# Fitting a nanobody to RsfS

How can a binder cover oily and aromatic side chains without stranding the charged groups among them? That is the problem posed by this site on the ribosomal silencing factor RsfS from Actinomycetota. Burying hydrocarbon is favorable, but polar groups that lose water need new partners.

Target sequence: MLDTKEIVRIATYKAYEKKAENIIVLDLRNLLSITDYFVICEGKNERQVDYISDFIQEKLREKKEKPIGVEGKGKNGWILLDYGSVVIHVFTTEVRDYYQIERLWKDAPQIEWEENPKHKV

Starting nanobody (VHH): EVQLVESGGGLVQPGGSLRLSCTASGMTFILLLMGWYRQAPGNQRELAATITDADITVYADSVKGRFTISRDKNTVYLQMNSLKPEDTAVYYCHLLARGIGKGIGPYWGQGTQVTVSS

The two are predicted to dock like this:
């Protein structure tokens, strides 16, 4: 079973690998009681949103992590992958801009994620 | 299926007050947060106020000190004081919740109009 930070690491790296843009991780441990992190990212169109979501789910399933649930589809422009302690949001750019859901969390710390090459050896 | 029933909007003069309420019903769920977004004509929908399941409140800078959010179980309230014409907008109730057998999803109300004019 993966710990929470490992789920975040896989989600962000696999989203990046599939060309998701504007990937951020919000630390919500001081703002919510039942979820620790949001991973938020976007795809350029509905098909890429489905593709990013499916890829993340596939890679987490390989590590025996199943979501509590998945809400939405690429055609809705917003998919939520709920892994309990981590909730992954995959938006189209248009829907992300419309709702601006990360503004709810202006006071949440953002966490640096695997894009940084400092971790390569 | 979650349903959000909003009330309390209306027409008010500058300096006046309104109290919005929104009750979530329809299924058993674990609430993460409730709140209010607003959208003036021609603008993007923006956060007004939220309250989390840990009772942490977040306010837009434009409403701090004038608006107070509170909740009682599945009902959220927004007390709006010292209203300004700039507060004119449709106010949407927002809920983020995990339903039984479902993942976390957002829910939105139909919106209630608040109009502040002389």
């Amino acid at each position: 079973m993966l710990d929470t930070k490992e789920i975040v690491r896989i989600a962000t790296y696999k989203a990046y690998e599939k060309k998701a843009e504007n990937i951020i991780v919000l630390d919500l441990r001081n703002l919510l009681s039942i979820t620790d992190y949001f991973v938020i990212c976007e795809g350029k169109n509905e098909r890429q949103v489905d593709y990013i979501s499916d890829f993340i789910q596939e890679k987490l399933r390989e590590k025996k992590e199943k979501p509590i649930g998945v809400e939405g589809k690429g055609k809705n422009g917003w998919i939520l992958l709920d892994y309990g302690s981590v909730v992954i949001h995959v938006f189209t750019t248009e829907v992300r801009d419309y709702y601006q859901i990360e503004r709810l969390w202006k006071d949440a710390p953002q966490i640096e994620w695997e894009e940084n090459p400092k971790h390569k050896v | 299926e979650v349903q959000l029933v909003e009330s309390g909007g209306g027409l008010v003069q500058p300096g006046g007050s309104l109290r919005l309420s929104c009750t979530a019903s329809g299924m058993t769920f674990i609430l993460l947060l409730m709140g209010w977004y607003r959208q003036a004509p021609g603008n993007q929908r923006e956060l007004a106020a939220t309250i989390t399941d840990a009772d942490i409140t977040v306010y837009a800078d434009s409403v701090k000190g004038r608006f107070t959010i509170s909740r009682d179980k599945n009902t959220v309230y927004l007390q709006m004081n010292s209203l300004k014409p700039e507060d004119t907008a449709v106010y949407y109730c927002h809920l983020l919740a995990r339903g039984i057998g479902k993942g976390i999803g957002p829910y939105w109300g139909q919106g209630t109009q608040v109009t502040v004019s002389s």

Residues are numbered sequentially along each chain, not by an antibody scheme. All structures and binding effects here come from prediction rather than measurement. Each design is built on the running best, initially the starting nanobody, and its mutations are carried forward only if predicted binding improves.

## Design 1: I56T

I56, in the binder's CDR2 loop, rests against target L31. There is reason to expect that I56T weakens binding. No reliable complex emerges, perhaps because the smaller, more polar threonine covers that leucine poorly in this setting.

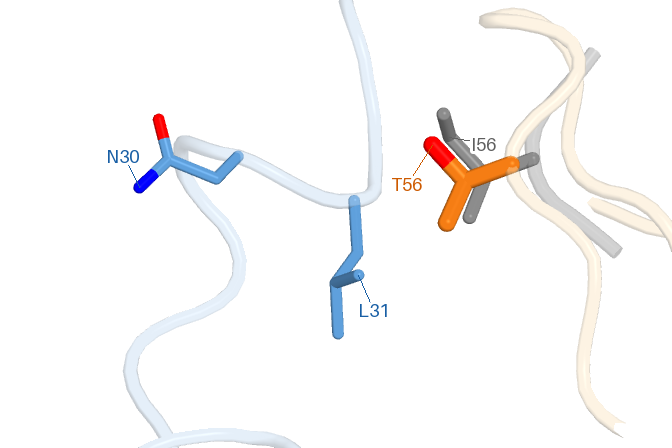
I56T near target N30 and L31, with the old side chain gray, the new one orange and target residues blue. Here and below, any dashes link polar atoms that lie close in one sampled model; the text counts only contacts that most of the models share.

## Design 2: I30G/I104W

Binder I30, in CDR1, touches target I34. Binder I104, in CDR3, lies against target D82 and V87, and its backbone hydrogen-bonds to D82. Put simply, the pair is predicted to loosen the grip, leaving the docking uncertain. Glycine removes a side chain and tryptophan may crowd its neighbors; either could be responsible.

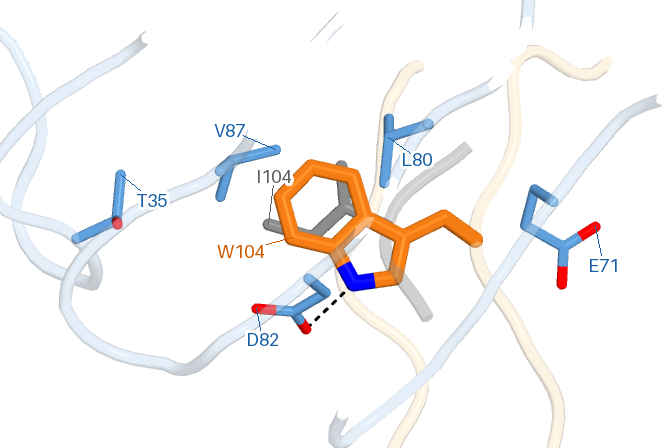
I104W with target T35, E71, L80, D82 and V87.

## Design 3: T52M/I56L

In CDR2, binder T52 contacts target L31 and L32 and hydrogen-bonds to the L31 backbone, while binder I56 also meets L31. With T52M/I56L, binding would probably be compromised. The model finds no convincing placement. Losing the threonine hydroxyl may matter, but so may the altered branching at position 56.

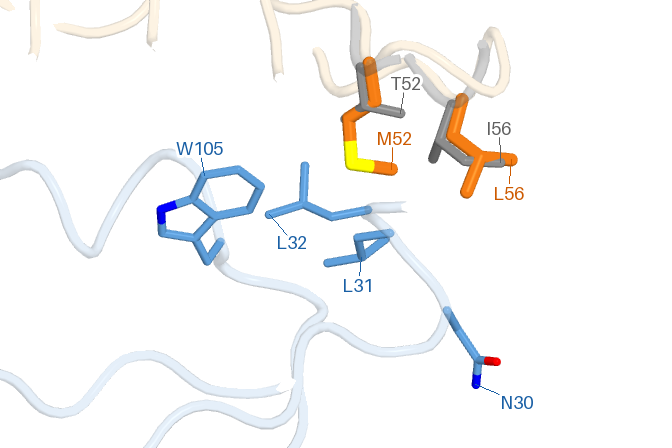
T52M/I56L laid onto the earlier pose, near target N30, L31, L32 and W105.

## Design 4: R98G

From CDR3, binder R98 forms a salt bridge with target D82, hydrogen-bonds to the target's G84 backbone and leans on its I68. We can expect R98G to bind more weakly. The pose becomes unreliable, plausibly because glycine can supply none of these side-chain interactions.

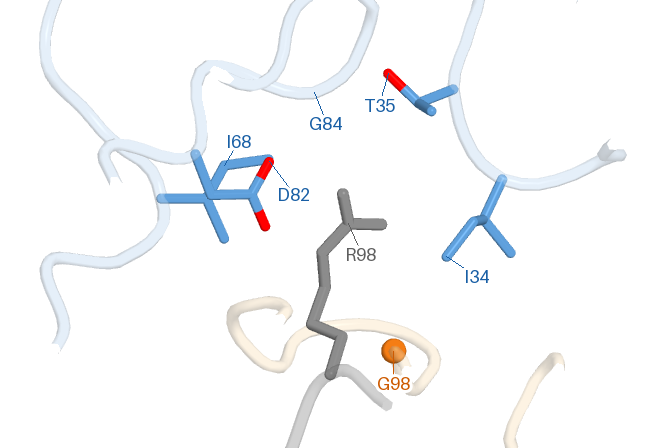
R98G with target I34, T35, I68, D82 and G84.

## Design 5: A54Y/G103H

Binder A54, in CDR2, grazes target L31, and the backbone of binder G103, in CDR3, hydrogen-bonds to target E71. This pair is predicted to stick less tightly, with no trustworthy pose. Both mutations add bulk, and replacing glycine also restricts the backbone, so the cause is ambiguous.

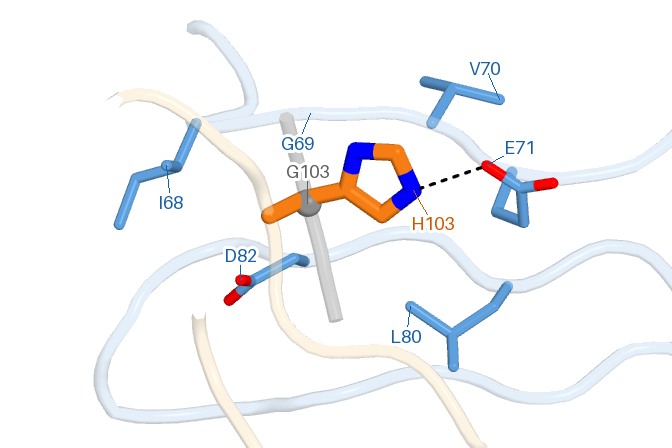
G103H near target I68, G69, E71, L80 and D82.

## Design 6: R98N

Binder R98 bridges to target D82 and the G84 backbone. If asparagine took its place, binding would probably suffer. The complex is not confidently modelled. An amide can donate hydrogen bonds, but this one likely lacks the reach, as well as the charge, that the site calls for.

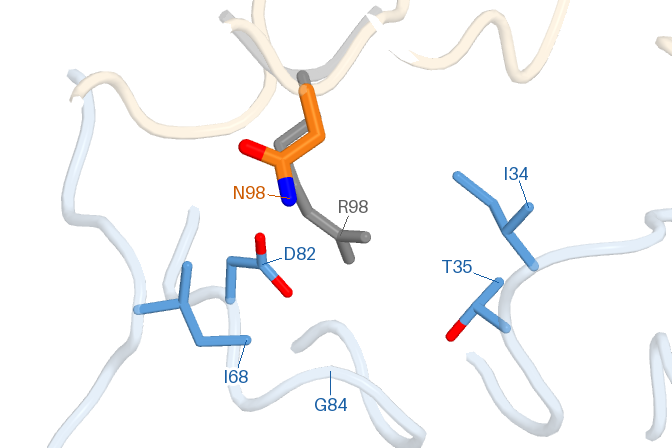
R98N with target I34, T35, I68, D82 and G84.

## Design 7: L33V/I104L

Binder L33, in CDR1, sits against target W105, and binder I104 against target D82 and V87. There is reason to expect weaker binding from L33V/I104L. Its placement is doubtful. Both mutations keep hydrocarbon character, which suggests that shape matters, though we cannot say at which position.

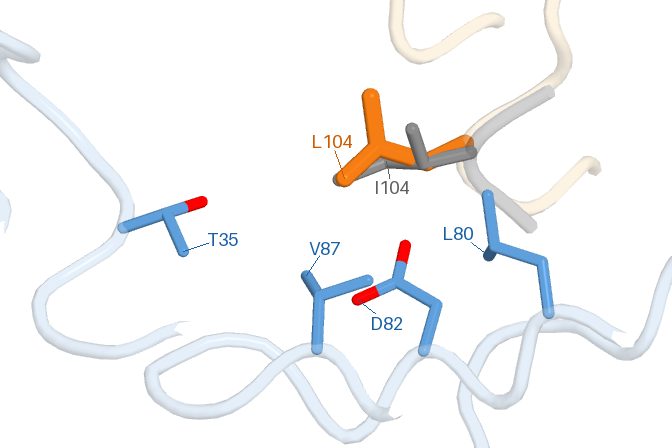
I104L with target T35, L80, D82 and V87.

## Design 8: I56K/G105F

Binder I56 contacts target L31, while binder G105, in CDR3, only brushes target E71 and L80. In short, the pair is predicted to stick about as before, so it is not kept. K56 still meets L31, probably through its hydrocarbon stem, and F105 lies against E71 without evident net benefit.

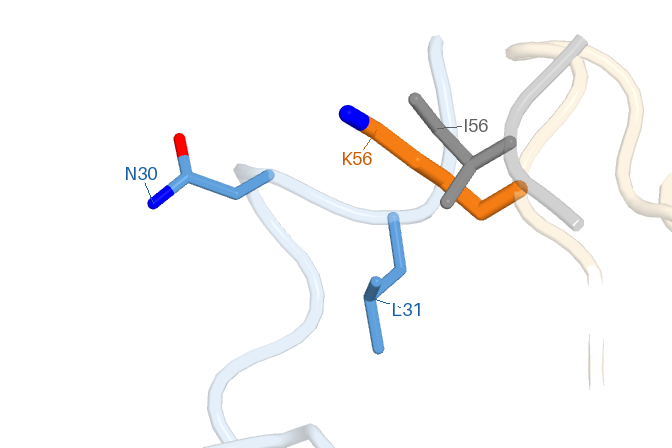
I56K beside target N30 and L31.

## Design 9: D53W

Binder D53, in CDR2, hydrogen-bonds to both the side chain and backbone of target S33. Were D53W made, binding would likely be impaired. No dependable arrangement appears. A bulky indole presumably cannot stand in for a compact hydrogen-bond acceptor.

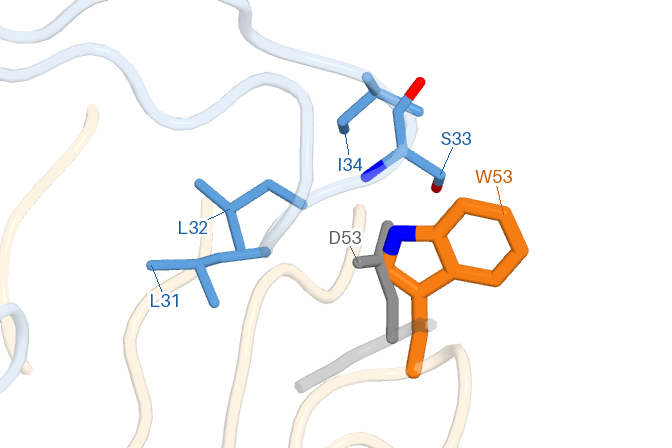
D53W laid onto the earlier pose, near target L31, L32, S33 and I34.

## Design 10: K102E

Binder K102, in CDR3, lies against target E71. The expectation for K102E is weaker binding. The docking is uncertain, and a reasonable explanation is repulsion between neighboring carboxylates.

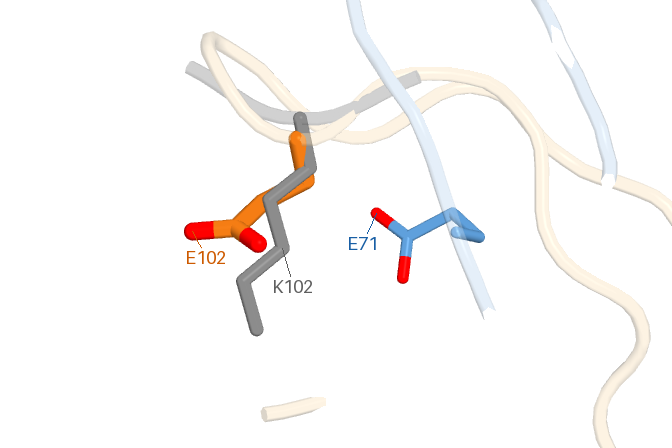
K102E beside target E71.

## Design 11: I30T/T52N

Binder I30 touches target I34, and binder T52 holds target L31 and L32. Put simply, I30T/T52N is predicted to stick more tightly, and it becomes the running best.

T30 keeps the I34 contact, whereas N52 now lightly touches target L104 and W105. Binder L32 gains target F38, but hydrogen bonds are lost from binder D53 to the target's S33 backbone and from binder G103 to target E71. The loops may be settling into a better overall fit, although neither mutation can take sole credit.

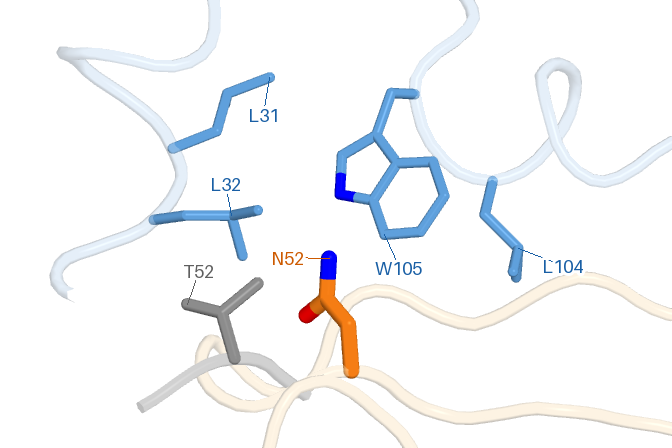
T52N with target L31, L32, L104 and W105.

## Design 12: R98K

Binder R98 now hydrogen-bonds to the backbones of target I34 and G84 while pairing with target D82. With R98K, binding would probably be compromised. The model offers no credible pose despite the retained charge. Together with the glycine and asparagine results, this suggests a need for arginine's guanidinium group, which can engage several partners at once.

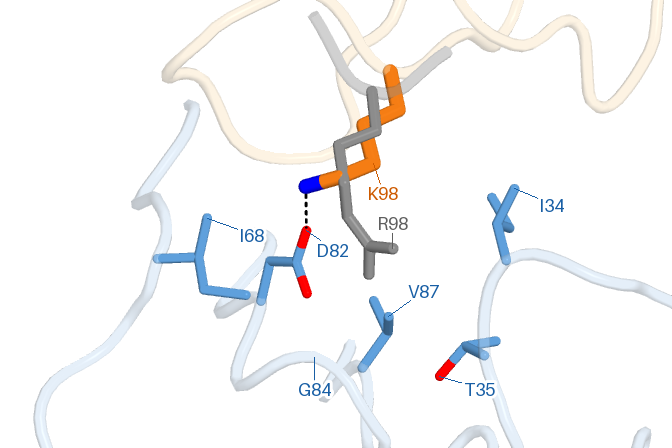
R98K with target I34, T35, D82 and G84.

## Design 13: T50K

Binder T50, in CDR2, nestles against target L104. There is reason to expect T50K to weaken binding. The complex is poorly defined, possibly because a long, charged side chain is hard to accommodate against this leucine.

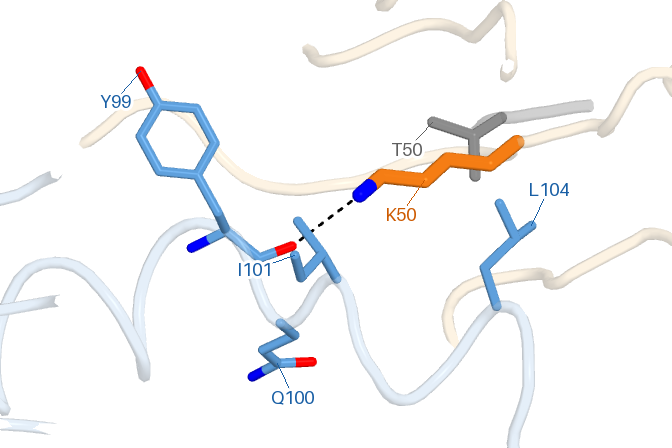
T50K near target Y99, Q100, I101 and L104.

## Design 14: I104M/P106N

In CDR3, binder I104 contacts target D82 and V87, while binder P106 hardly reaches target L80. This pair is predicted to stick far more tightly, and it becomes the running best.

M104 preserves both contacts and the backbone hydrogen bond to D82, and N106 settles against target W78. Unbranched methionine may adapt where the designs carrying tryptophan or leucine could not, and removing proline may free the backbone. The mutations come together, so their shares are unknown.

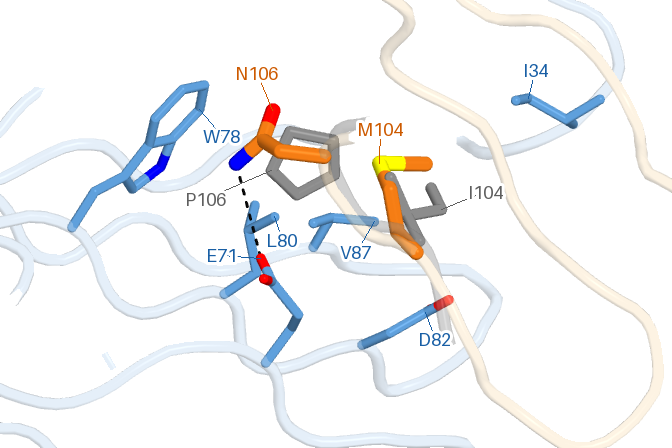
I104M/P106N with target E71, W78, L80, D82 and V87.

## Design 15: L32N/I56P

Binder L32, in CDR1, contacts target L32, I34, F38 and W105, while binder I56 now just skims target L104. If L32N/I56P were made, binding would probably be severely compromised.

The nanobody shifts, leaving N32 only grazing target I34 and P56 grazing target N30. New hydrogen bonds form elsewhere, but binder T30 loses target I34 and binder L33 loses target L104. A polar amide likely suits this oily patch badly, though proline may also distort CDR2.

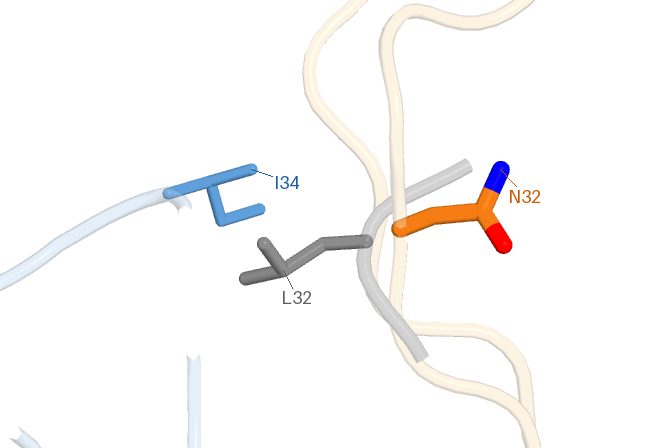
L32N near target I34, with the old binder laid onto the new pose.

## Design 16: L32V

Binder L32 occupies the patch formed by target L32, I34, F38 and W105. We can expect L32V to strengthen binding, and it becomes the running best.

V32 keeps only target L32 and W105, while binder N52 now presses against W105 too. A smaller side chain that remains nonpolar may let neighboring loops seat more closely.

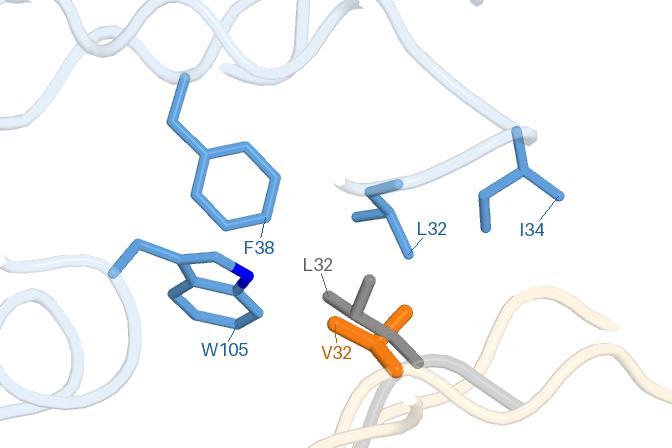
L32V with target L32, I34, F38 and W105.

## Design 17: L33V/Y59I

Binder L33 contacts target I101, L104 and W105, and binder Y59, in CDR2, barely reaches target R103. Put simply, predicted binding stays about the same, and neither mutation is kept. V33 gives up I101 but retains the other two, which may suffice here, while I59 remains peripheral.

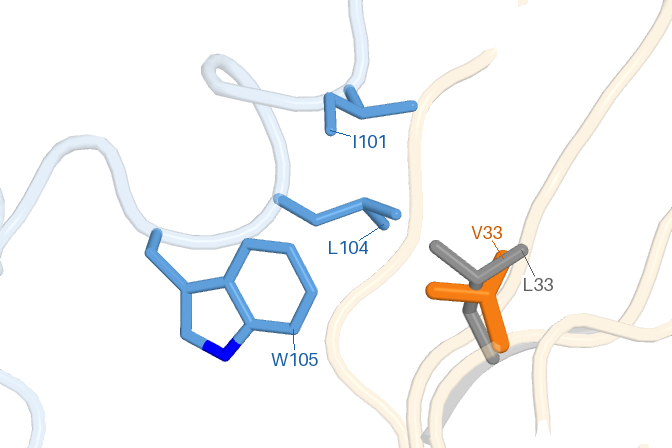
L33V with target I101, L104 and W105.

## Design 18: I56T

Binder I56 makes only glancing contact with target L104. If I56T were made here, binding would probably improve, so this becomes the running best.

T56 is equally peripheral, and binder H94 gains contact with target Y99; the local contacts do not explain the gain. In design 1, this same mutation replaced an isoleucine resting on target L31. With that role gone, a small polar residue may be affordable.

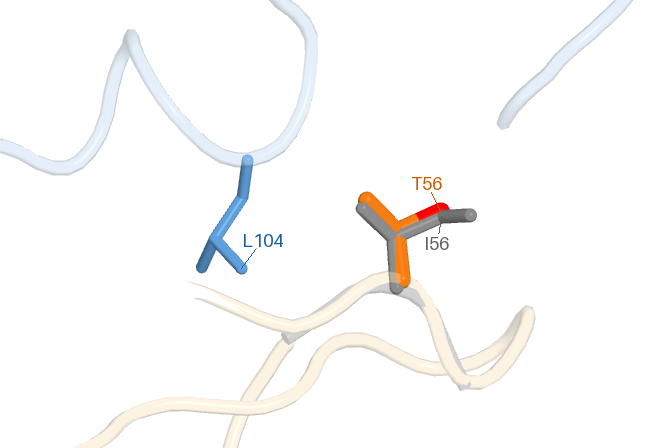
I56T beside target L104.

## Design 19: T56V/G105S

Binder T56 skims target L104, and binder G105 skims target E71 and L80. There is reason to expect binding neither stronger nor weaker from T56V/G105S, so the running best stands. V56 now lies against L104 and S105 against E71, which also hydrogen-bonds to binder N106. However, binder L96 loses target W78, perhaps offsetting those gains.

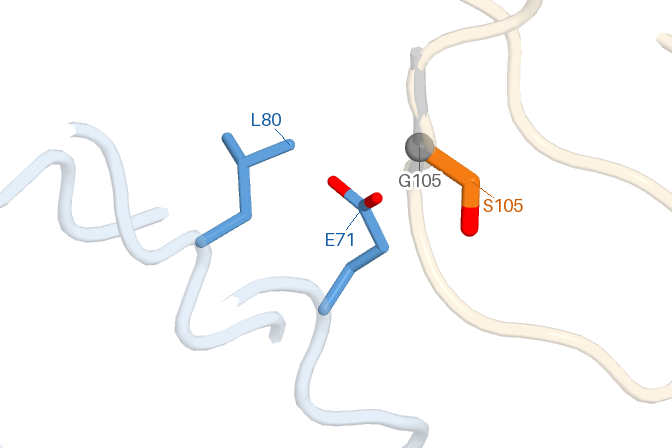
G105S near target E71 and L80.

## The resulting nanobody

Design 18 is the overall best, carrying I30T/L32V/T52N/I56T/I104M/P106N. It has a confidently modelled interface and is predicted to bind far better than the start.

Final sequence: EVQLVESGGGLVQPGGSLRLSCTASGMTFTLVLMGWYRQAPGNQRELAATINDADTTVYADSVKGRFTISRDKNTVYLQMNSLKPEDTAVYYCHLLARGIGKGMGNYWGQGTQVTVSS

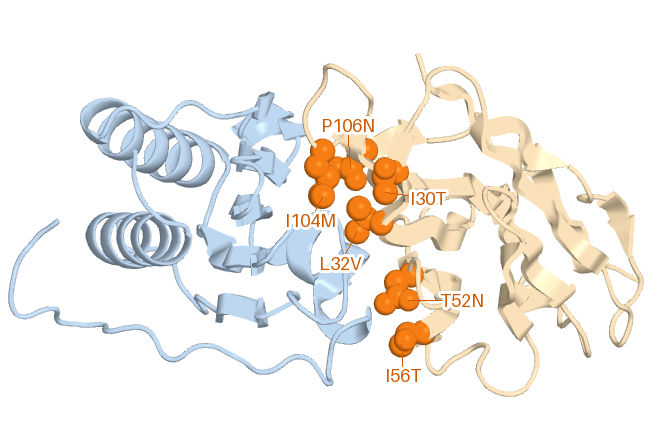
The whole final complex, with the target pale blue, the binder pale orange and side chains that differ from the start as orange spheres.

## What this target wants from a binder

The predictions favor arginine at binder position 98, pairing with target D82 and the backbones of target I34 and G84. Nearby they favor flexible M104, against target F38, D82 and V87, together with N106, which rests on target W78 and hydrogen-bonds through its backbone to target E71.

Around target L104 and W105, they favor compact side chains: nonpolar V32 and L33, and uncharged polar T50 and N52. Binder T30 covers target I34. Binder Y37, H94, L96 and W108 share target W78 and Y99, although these binder positions were never varied.

The predictions argue against replacing R98, even with lysine, and against lysine at binder position 50, tryptophan at 53 or glutamate at 102. Asparagine at 32 combined with proline at 56 is especially disfavored. Position 56 depends on its surroundings, so judge it in the current pose, and do not assume that extra contacts mean tighter predicted binding.